# Antibody Fv variants against a Bacillota ferredoxin family protein

The target is a ferredoxin family protein from Bacillota: MTGERWTTARGSWTIFPQLCKGCGLCIERCPTGVIRWSSEMGAYGTNRVTVEAAGCMTCKICADYCPDAAISVVVEAGLDKGR

The starting Fv, numbered sequentially along each chain, is: VH: EVQLVQSGAEVKKPGASVKVSCKASGYTSTYSLMYWVRQAPGQGLEWIGEIQPYHGKTNFNEKFKSRATLTVDTSTSTAYLELSSLRSEDTAVYYCARFFGEHYWGQGTLVTVSS VL: DIQMTQSPSSLSASVGDRVTITCKASQNIDLLIAWFQQKPGKAPKGLIYSPYFLESGVPSRFSGSGSGTDFTLTISSLQPEDFATYYCQQYYYLTWTFGQGTKVEIK

Predicted structure:
């Protein structure tokens, strides 16, 4: 499964477009509002999401709320434990 | 450089409305959430609400929901807070803020409501 | 709705002291807390978020800890520029909720 990965300040944000069904829950739940619709379509011919990685807090909420497990958020080792 | 620059101080009478502007500049996304917070003299910070400019959705502190309006003009990168039916207890410094990698705050706008 | 309760409401300390401020959320906010510093007449300044990540330009004497409902801001060695009011804030829910503030004064 091929993901599209962005580097964030505290780790990475990855989407698997082949799993995204365009429900928009992640857009509504992002606490900093940095998830948006991509100009490219998802696997089902629907919208898929992307991120403005510079503003991503690496909080994992979008991954937790995705019903299709299309988003993976990884915190850089050592940062999630207070450094 | 990221900046949030707010409109100048206002003096209003009870019952009037005020509209505070907040212009964003720099590389901060014009589509990230904009927050509004106020601080009455000698008091703490009180969240008013937020707007997502990407789709216009707002969330409000229930205290303000009936009197507050949040808008964004994406062509000018300017957010607006309008508060109606002003009372003396609405006297405060009003701030816009964004959380985009880190926190950015406007300089504040003093709104004084007096007869 | 979420309540954020800070302790203490104020404290007096000397330069060089270790200062600890706590914040308790009425519901689980995971790690999504932020801490702000505010000096009189100025806008708040972001210090720490999620509770371990220092914002740009924040000195390493500031640190945060906690998860769930109980969070702590620590200043390891208080400096003259650190006398200010400090606020915690949750951003887990789609609302912002601030603590009532903790004023740190010179003894």
């Amino acid at each position: 499964m091929t993901g599209e990965r962005w580097t964030t300040a505290r780790g990475s944000w990855t989407i698997f477009p082949q799993l995204c069904k365009g429900c928009g829950l992640c857009i509504e739940r992002c606490p900093t509002g940095v998830i948006r619709w991509s100009s490219e379509m998802g696997a089902y011919g629907t919208n898929r999401v992307t991120v403005e990685a510079a503003g991503c807090m690496t909080c994992k909420i979008c991954a937790d709320y995705c019903p299709d497990a299309a988003i993976s958020v990884v915190v850089e080792a050592g940062l999630d434990k207070g450094r | 450089e990221v900046q949030l620059v707010q409109s100048g101080a206002e003096v209003k009478k009870p019952g009037a409305s005020v509209k505070v502007s907040c212009k964003a500049s720099g590389y901060t996304s014009t589509y990230s959430l904009m927050y509004w917070v106020r601080q009455a003299p000698g008091q703490g910070l009180e969240w008013i609400g937020e707007i997502q400019p990407y789709h216009g959705k707002t969330n409000f502190n229930e205290k303000f929901k009936s009197r507050a309006t949040l808008t964004v003009d994406t062509s000018t990168s300017t957010a607006y807070l309008e508060l109606s039916s002003l009372r003396s207890e609405d006297t405060a410094v009003y701030y816009c803020a964004r959380f985009f990698g880190e926190h950015y705050w406007g300089q504040g706008t003093l709104v004084t409501v007096s007869s | 709705d979420i309540q954020m309760t800070q302790s203490p409401s104020s404290l007096s300390a000397s330069v060089g002291d270790r200062v600890t401020i706590t914040c308790k959320a009425s519901q689980n906010i995971d790690l999504l807390i932020a801490w702000f510093q505010q000096k009189p007449g100025k806008a708040p300044k972001g210090l720490i978020y999620s509770p371990y990540f220092l914002e740009s330009g924040v000195p390493s004497r500031f640190s945060g800890s906690g998860s769930g409902t109980d969070f702590t801001l620590t200043i390891s060695s208080l400096q003259p520029e650190d006398f200010a009011t400090y606020y915690c804030q949750q951003y887990y829910y789609l609302t912002w909720t601030f603590g009532q503030g903790t004023k740190v004064e010179i003894k």

All structures here are computed, and every verdict on binding comes from a prediction about the interface, not a measurement.

## VH Phe99Gln and VL Tyr52Arg/Tyr91Lys

Predicted binding is much weaker, and the starting design remains the incumbent. In it, VH Phe99 (CDR-H3) lies against target Thr32 and Met57, VL Tyr52 (CDR-L2) against target Lys81, and VL Tyr91 (CDR-L3) against target Pro31. The variant cannot be placed reliably, but exchanging these rings for polar side chains plausibly costs nonpolar contact.

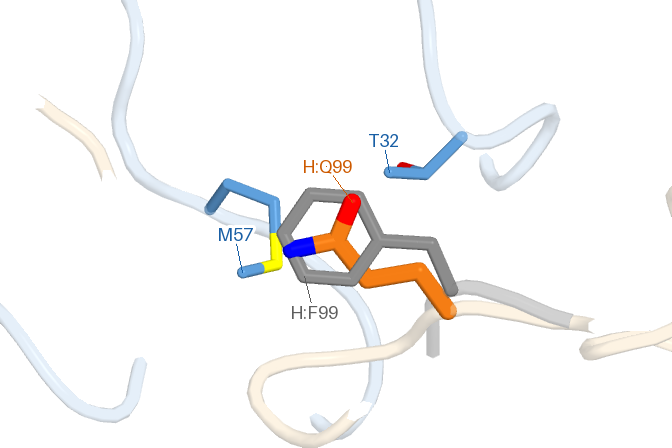
VH Phe99Gln is overlaid on the earlier design's pose near target Thr32 and Met57, with the old side chain gray, the new one orange and target residues blue. The close-ups each come from a single predicted structure, whose polar contacts are dashed; only those that persist from model to model count as bonds in the text.

## VH Gly101Tyr and VL Tyr49Phe

This pair underperforms badly in silico and is dropped. VH Gly101 in CDR-H3 grazes target Ala54, Gly55 and Met57, where a ring may not fit. Framework VL Tyr49 hydrogen-bonds to target Arg10, and phenylalanine lacks its hydroxyl. With no dependable model of the complex, both explanations are conjecture.

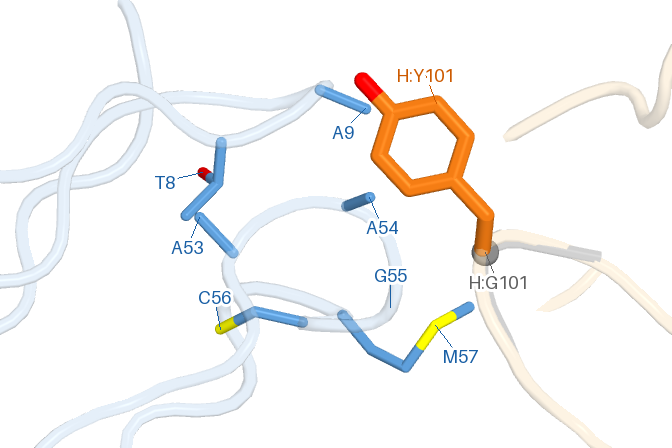
VH Gly101Tyr is overlaid on the earlier design's pose near target Ala54, Gly55 and Met57.

## VL Leu32Trp/Leu54Ile/Tyr92Arg

The calculation disfavors this variant, and its pose is uncertain. In the incumbent, VL Leu32 (CDR-L1) contacts target Cys59 and Ile61, and VL Tyr92 (CDR-L3) also meets Ile61. The backbones of VL Leu54 and Tyr92 bond to target Arg10 and Arg29, respectively. Added bulk and charge may suit the nonpolar patch poorly.

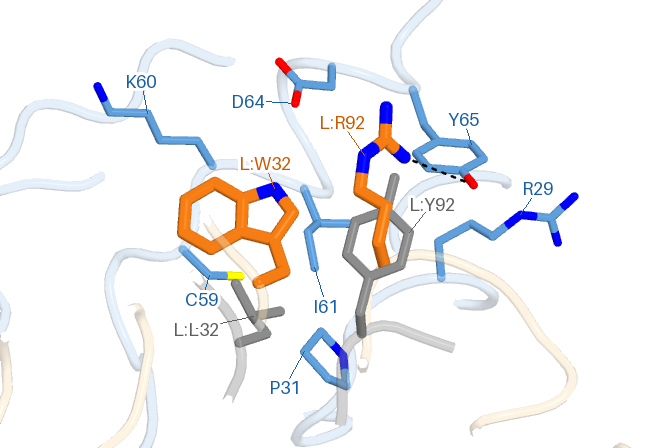
VL Leu32Trp/Tyr92Arg is shown with target Arg29, Cys59 and Ile61.

## VH Phe99Leu and VL Phe53Tyr

Together these are expected to reduce affinity sharply, so the starting design stands. Leucine keeps VH 99 hydrophobic but removes the flat ring beside target Thr32 and Met57. VL Phe53 in CDR-L2, which rests against target Arg10 and Leu79, gains a hydroxyl. No trustworthy pose emerges to show which matters.

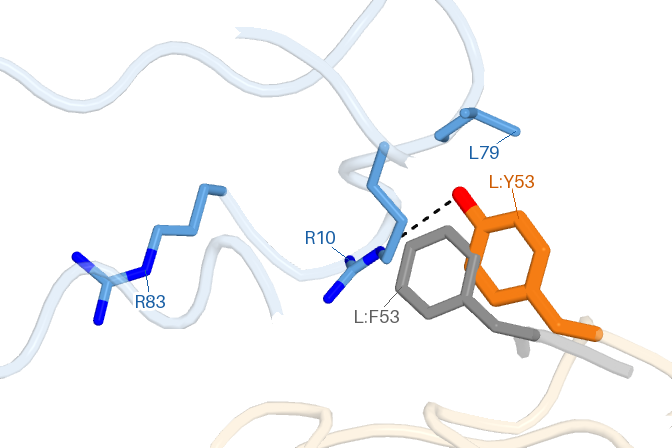
VL Phe53Tyr is shown with target Arg10, Leu79 and Arg83.

## VH Leu33Lys/Phe100Tyr and VL Leu31Asp

This variant outperforms the start in silico and becomes the incumbent. VH Lys33 in CDR-H1 keeps leucine's contact with target Thr32 and Gly33, adding a hydrogen bond to the target Cys30 backbone and a main-chain bond with Thr32. Lysine seems well suited, with a greasy stem and a tip that can reach a carbonyl.

VH Tyr100 covers target Val34, Glu52, Ala54 and Gly55, as phenylalanine did. VL 31 has no persistent contact before or after, and VL Tyr92 leaves target Ile61. The new bonds may explain the gain, though no replacement is tested alone.

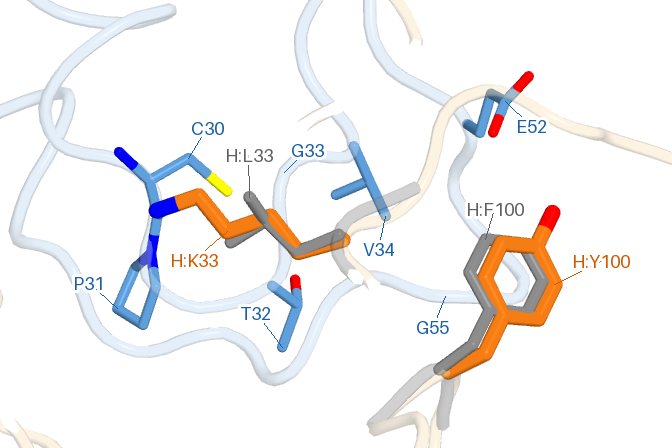
VH Leu33Lys/Phe100Tyr is shown with target Cys30, Thr32, Gly33, Val34 and Glu52.

## VH His55Asn and VL Tyr52Asp

Predicted binding is stronger, and both replacements are carried forward. VL Tyr52 lies by target Asp80 and Lys81 in the incumbent, whereas aspartate forms a salt bridge with target Arg10. The VL Ser50 backbone also gains a bond to that arginine, so charge pairing is a reasonable explanation. VH 55 in CDR-H2 only brushes target Ile27 either way, and VH Gln52 loses a bond to the target Gly33 backbone.

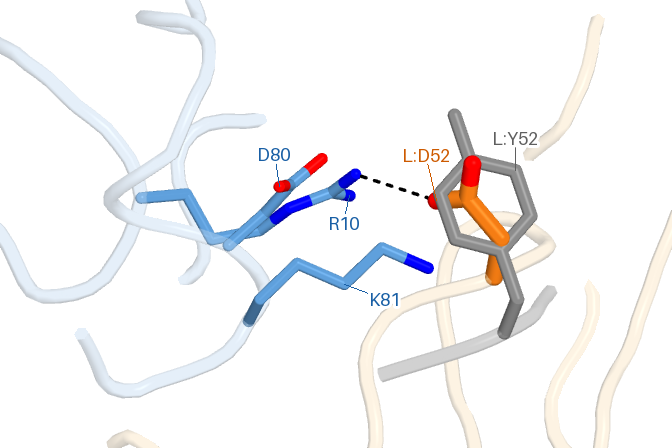
VL Tyr52Asp is shown with target Arg10, Asp80 and Lys81.

## VH Gln52Asn/Phe99Tyr and VL Tyr91Phe

The calculation favors this set, making it the incumbent. VH Tyr99 adds target Gly55 to its contacts with Thr32 and Met57, while VL Phe91 keeps target Pro31 and also reaches Met57. The shorter VH Asn52 stays peripheral. Closer aromatic packing around the methionine may be the benefit.

Neighbors adjust too. The VH Tyr31 backbone bonds to target Arg36, VH Lys33 meets target Pro31, and VH Gly101 shifts its main-chain bond from target Gly55 to Ala54. VH Tyr54 and Tyr100 give up packing with target Trp37 and Val34, respectively.

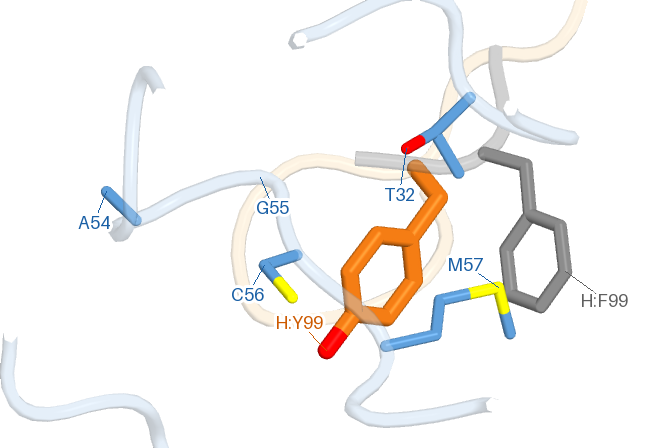
VH Phe99Tyr is shown with target Thr32, Gly55 and Met57.

## VH Ser32Gly/His103Ile and VL Phe53Tyr

These replacements are expected to hurt and are not kept. VL Tyr53 retains target Arg10 and Lys81 but loses Ala9. VH Ile103 gives up histidine's faint contact with target Met57, and VL Phe91 also loses that methionine. VH Gly32 remains marginal, while VH Tyr31 trades its bond to target Arg36 for packing against Glu52. Several small losses may add up.

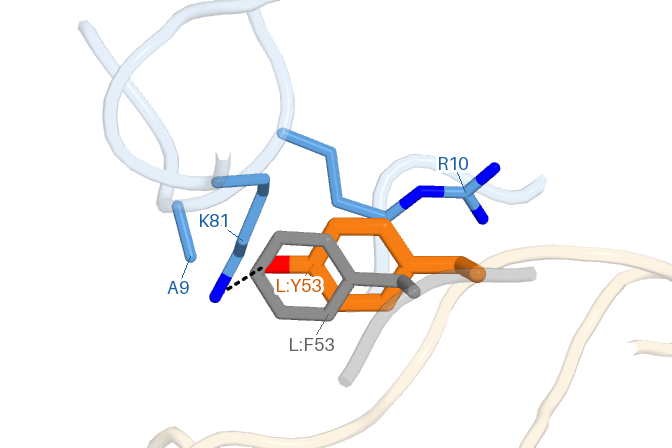
VL Phe53Tyr is shown with target Ala9, Arg10 and Lys81.

## VH Lys33Arg/Tyr99Arg and VL Phe53Ser

Despite new hydrogen bonds, the variant underperforms the incumbent in silico. VH Arg33 reaches the backbone of target Ile27 and Glu28 as well as Cys30, and VL Ser53 bonds to target Arg10. However, VH Arg99 loses target Gly55, the ring at VL 53 is gone, and the VL Asp52 salt bridge breaks. The added polar contacts apparently cannot compensate.

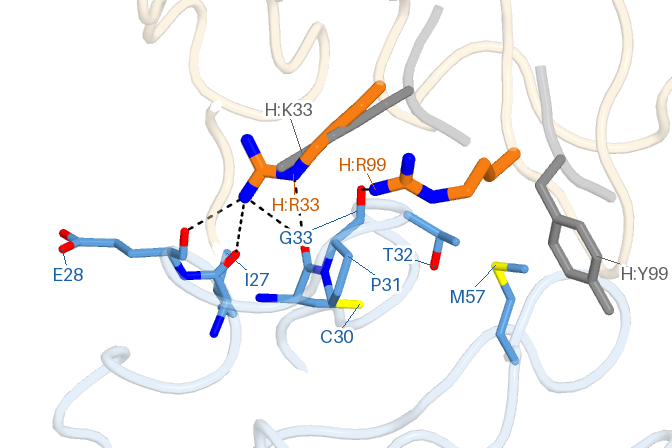
VH Lys33Arg/Tyr99Arg is shown with target Ile27, Glu28, Cys30, Thr32 and Met57.

## VH Lys57Gln and VL Asp52Glu/Leu94Gln

Predicted binding is essentially unchanged, and the incumbent stays. VH Gln57 in CDR-H2 forfeits lysine's salt bridge to target Glu28, and the longer VL Glu52 fails to keep the one to target Arg10. VL Gln94 in CDR-L3 gains a bond to the target Glu28 backbone, which may offset some loss. Evidently neither salt bridge is indispensable in the model.

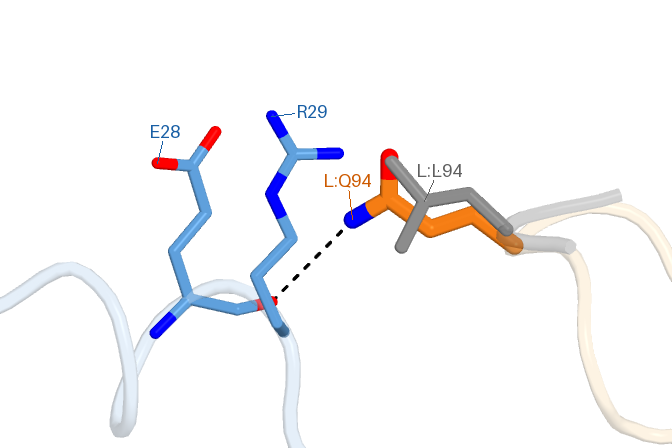
VL Leu94Gln is shown with target Glu28 and Arg29.

## VH Ser32Gly and VL Leu94Pro

The calculation has no real preference, leaving the incumbent in place. VH Gly32 skims target Thr32 through Val34, and VL Pro94 loses leucine's light contact with target Glu28 and Arg29. VH Tyr31 again exchanges its bond to target Arg36 for packing against Glu52. The VH Lys57 salt bridge goes, but so does an unfavorable approach between VL Asp30 and target Asp64, so the effects may cancel.

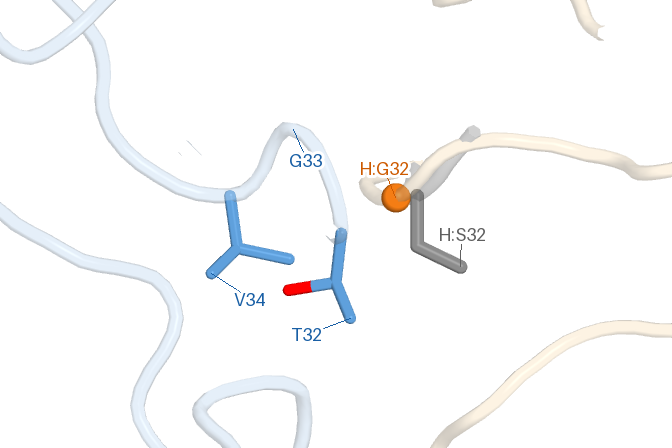
VH Ser32Gly is shown with target Thr32, Gly33 and Val34.

## VH Gly101Trp and VL Asp52Ala/Phe53Asp

This combination is expected to reduce affinity and is set aside. VH Trp101 keeps the main-chain bond to target Ala54 and spreads over Thr8, Ala9 and Arg83. Its neighbor VH Tyr100, however, loses target Gly55 and both its packing and hydrogen bond with Glu52, suggesting that the bulk displaces it. VL Ala52 disengages, and VL Asp53 takes over the salt bridge to target Arg10 at the cost of the ring's contacts with Ala9 and Lys81.

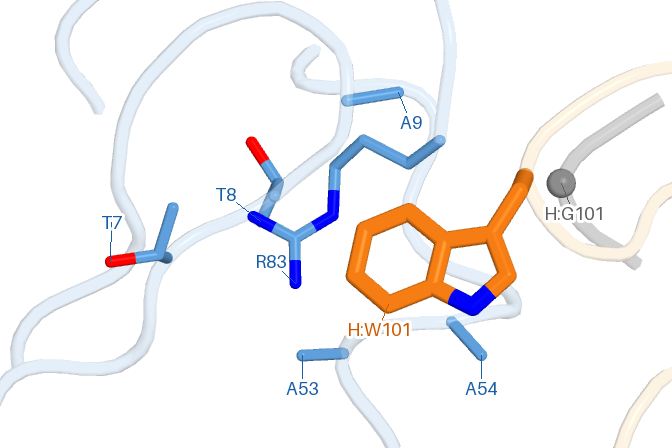
VH Gly101Trp is shown with target Thr8, Ala9, Ala54 and Arg83.

## VH Thr30Arg/Lys33Ser/Asn55Leu

In silico this variant roughly ties with the incumbent, which is retained. VH Arg30 loses threonine's hydrogen bond to target Glu52 without forming a salt bridge. VH Ser33 holds target Thr32 but no longer reaches Cys30. Meanwhile VH Leu55 settles against target Ile27 and Glu28, and VH Tyr54 against Ile27 and Trp37. This nonpolar contact may repay the lost bonds.

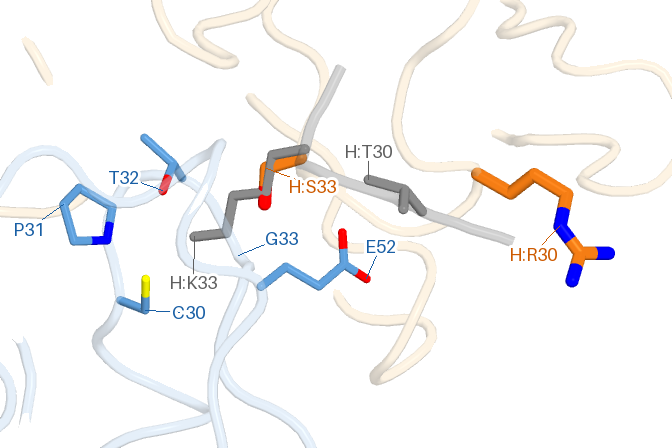
VH Thr30Arg/Lys33Ser is shown with target Cys30, Thr32 and Glu52.

## VH Tyr54Leu and VL Ser50Tyr/Phe53Asp

The calculation strongly disfavors this set, so none of it is kept. VH Leu54 in CDR-H2 still meets target Arg36 but cannot make tyrosine's bond to the Trp37 backbone. VL Tyr50 gains target Thr58 and Cys59 while losing serine's backbone bond to Arg10. VL Asp53 again takes that arginine from VL Asp52. Disturbing both sides of the interface at once may explain the size of the loss.

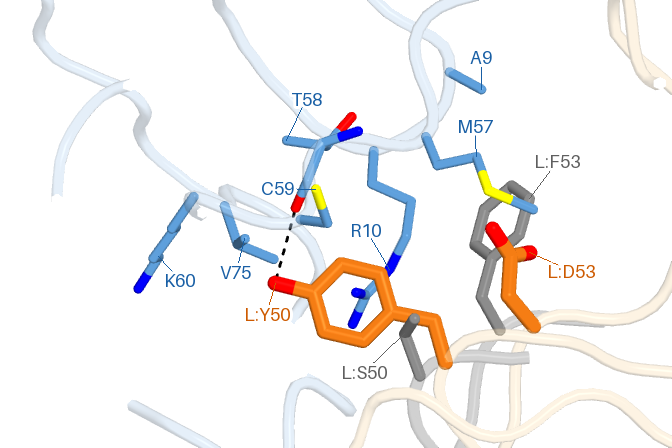
VL Ser50Tyr/Phe53Asp is shown with target Arg10, Thr58 and Cys59.

## VH Thr30Lys/Ser32Met/His103Trp

Predicted binding is weaker than the incumbent's. Like arginine, VH Lys30 finds no steady partner and forfeits the bond to target Glu52. VH Met32 gains target Val34, but adjacent VH Lys33 loses its main-chain bond with target Thr32, perhaps because the loop shifts to fit methionine. VH Trp103 still only grazes target Met57.

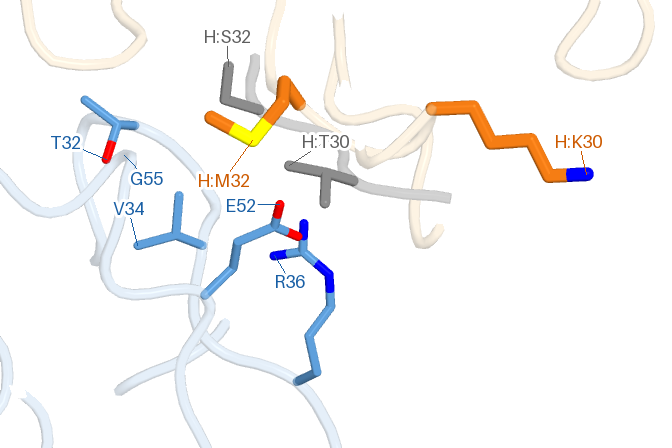
VH Thr30Lys/Ser32Met is shown with target Thr32, Val34 and Glu52.

## VH Ser32Gly and VL Leu32Val

The pair is expected neither to help nor to hurt, and is not adopted. Here VH Gly32 forms a main-chain bond with target Gly33, while VH Tyr35 loses its bond to the target Pro31 backbone. The smaller VL Val32 keeps target Ile61 but not Cys59. VL Tyr92 and Leu94 gain contact with target Ile61 and Arg29, respectively, possibly balancing the losses.

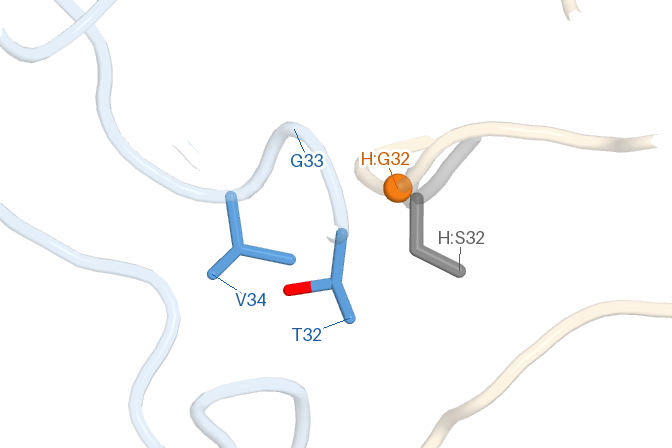
VH Ser32Gly is shown with target Thr32, Gly33 and Val34.

## VH Tyr31Phe/Tyr35Phe and VL Leu94Tyr

Predicted affinity is about level, and the incumbent holds. VH Phe31 keeps its backbone bond to target Arg36 but not the one to Glu52. Lacking a hydroxyl, VH Phe35 loses its bond to the target Pro31 backbone. VL Tyr94 only brushes target Arg29. The contacts do not explain why these losses cost so little.

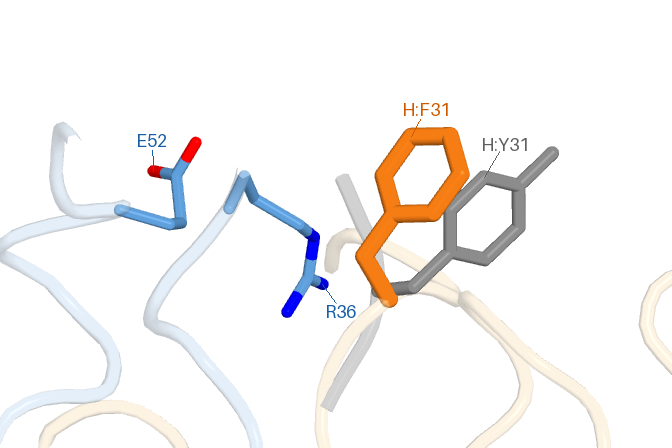
VH Tyr31Phe is shown with target Arg36 and Glu52.

## The final design and what the target asks for

The best design overall carries VH Leu33Lys/Gln52Asn/His55Asn/Phe99Tyr/Phe100Tyr and VL Leu31Asp/Tyr52Asp/Tyr91Phe. Its interface is modelled with confidence, and its predicted binding is much stronger than the start's.

The sequence is: VH: EVQLVQSGAEVKKPGASVKVSCKASGYTSTYSKMYWVRQAPGQGLEWIGEINPYNGKTNFNEKFKSRATLTVDTSTSTAYLELSSLRSEDTAVYYCARYYGEHYWGQGTLVTVSS VL: DIQMTQSPSSLSASVGDRVTITCKASQNIDDLIAWFQQKPGKAPKGLIYSPDFLESGVPSRFSGSGSGTDFTLTISSLQPEDFATYYCQQFYYLTWTFGQGTKVEIK

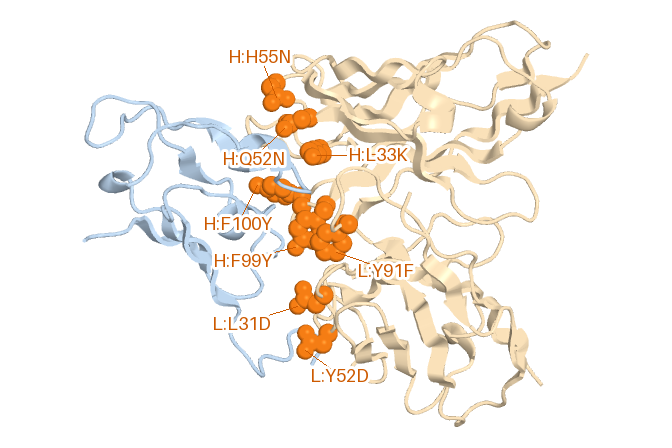
The final complex is shown with the target pale blue, the binder pale orange and side chains that differ from the start as orange spheres.

Although no replacement is tested alone, the predictions favor an aromatic core. VH Tyr99, VL Phe91 and VL Tyr49 surround target Met57, VH Tyr100 covers the target loop from Glu52 to Gly55, and VH Tyr54 engages target Arg36 and Trp37. Target Arg10 appears to suit a ring at VL 53 with a short acid at VL 52. VH Lys33 matches the target backbone from Cys30 to Gly33, though serine is tolerated alongside a nonpolar VH 55. A modest aliphatic side chain at VL 32 serves target Ile61.

The calculation disfavors every variant with a nonaromatic VH 99, a bulky ring in place of VH Gly101, or a replacement for VL Phe53. Long basic residues at VH 30 fail to pair with target Glu52, whereas VL 94 accepts varied chemistry. Above all, the predictions favor adding polar contacts while preserving the aromatic core, and avoiding trades of one for the other.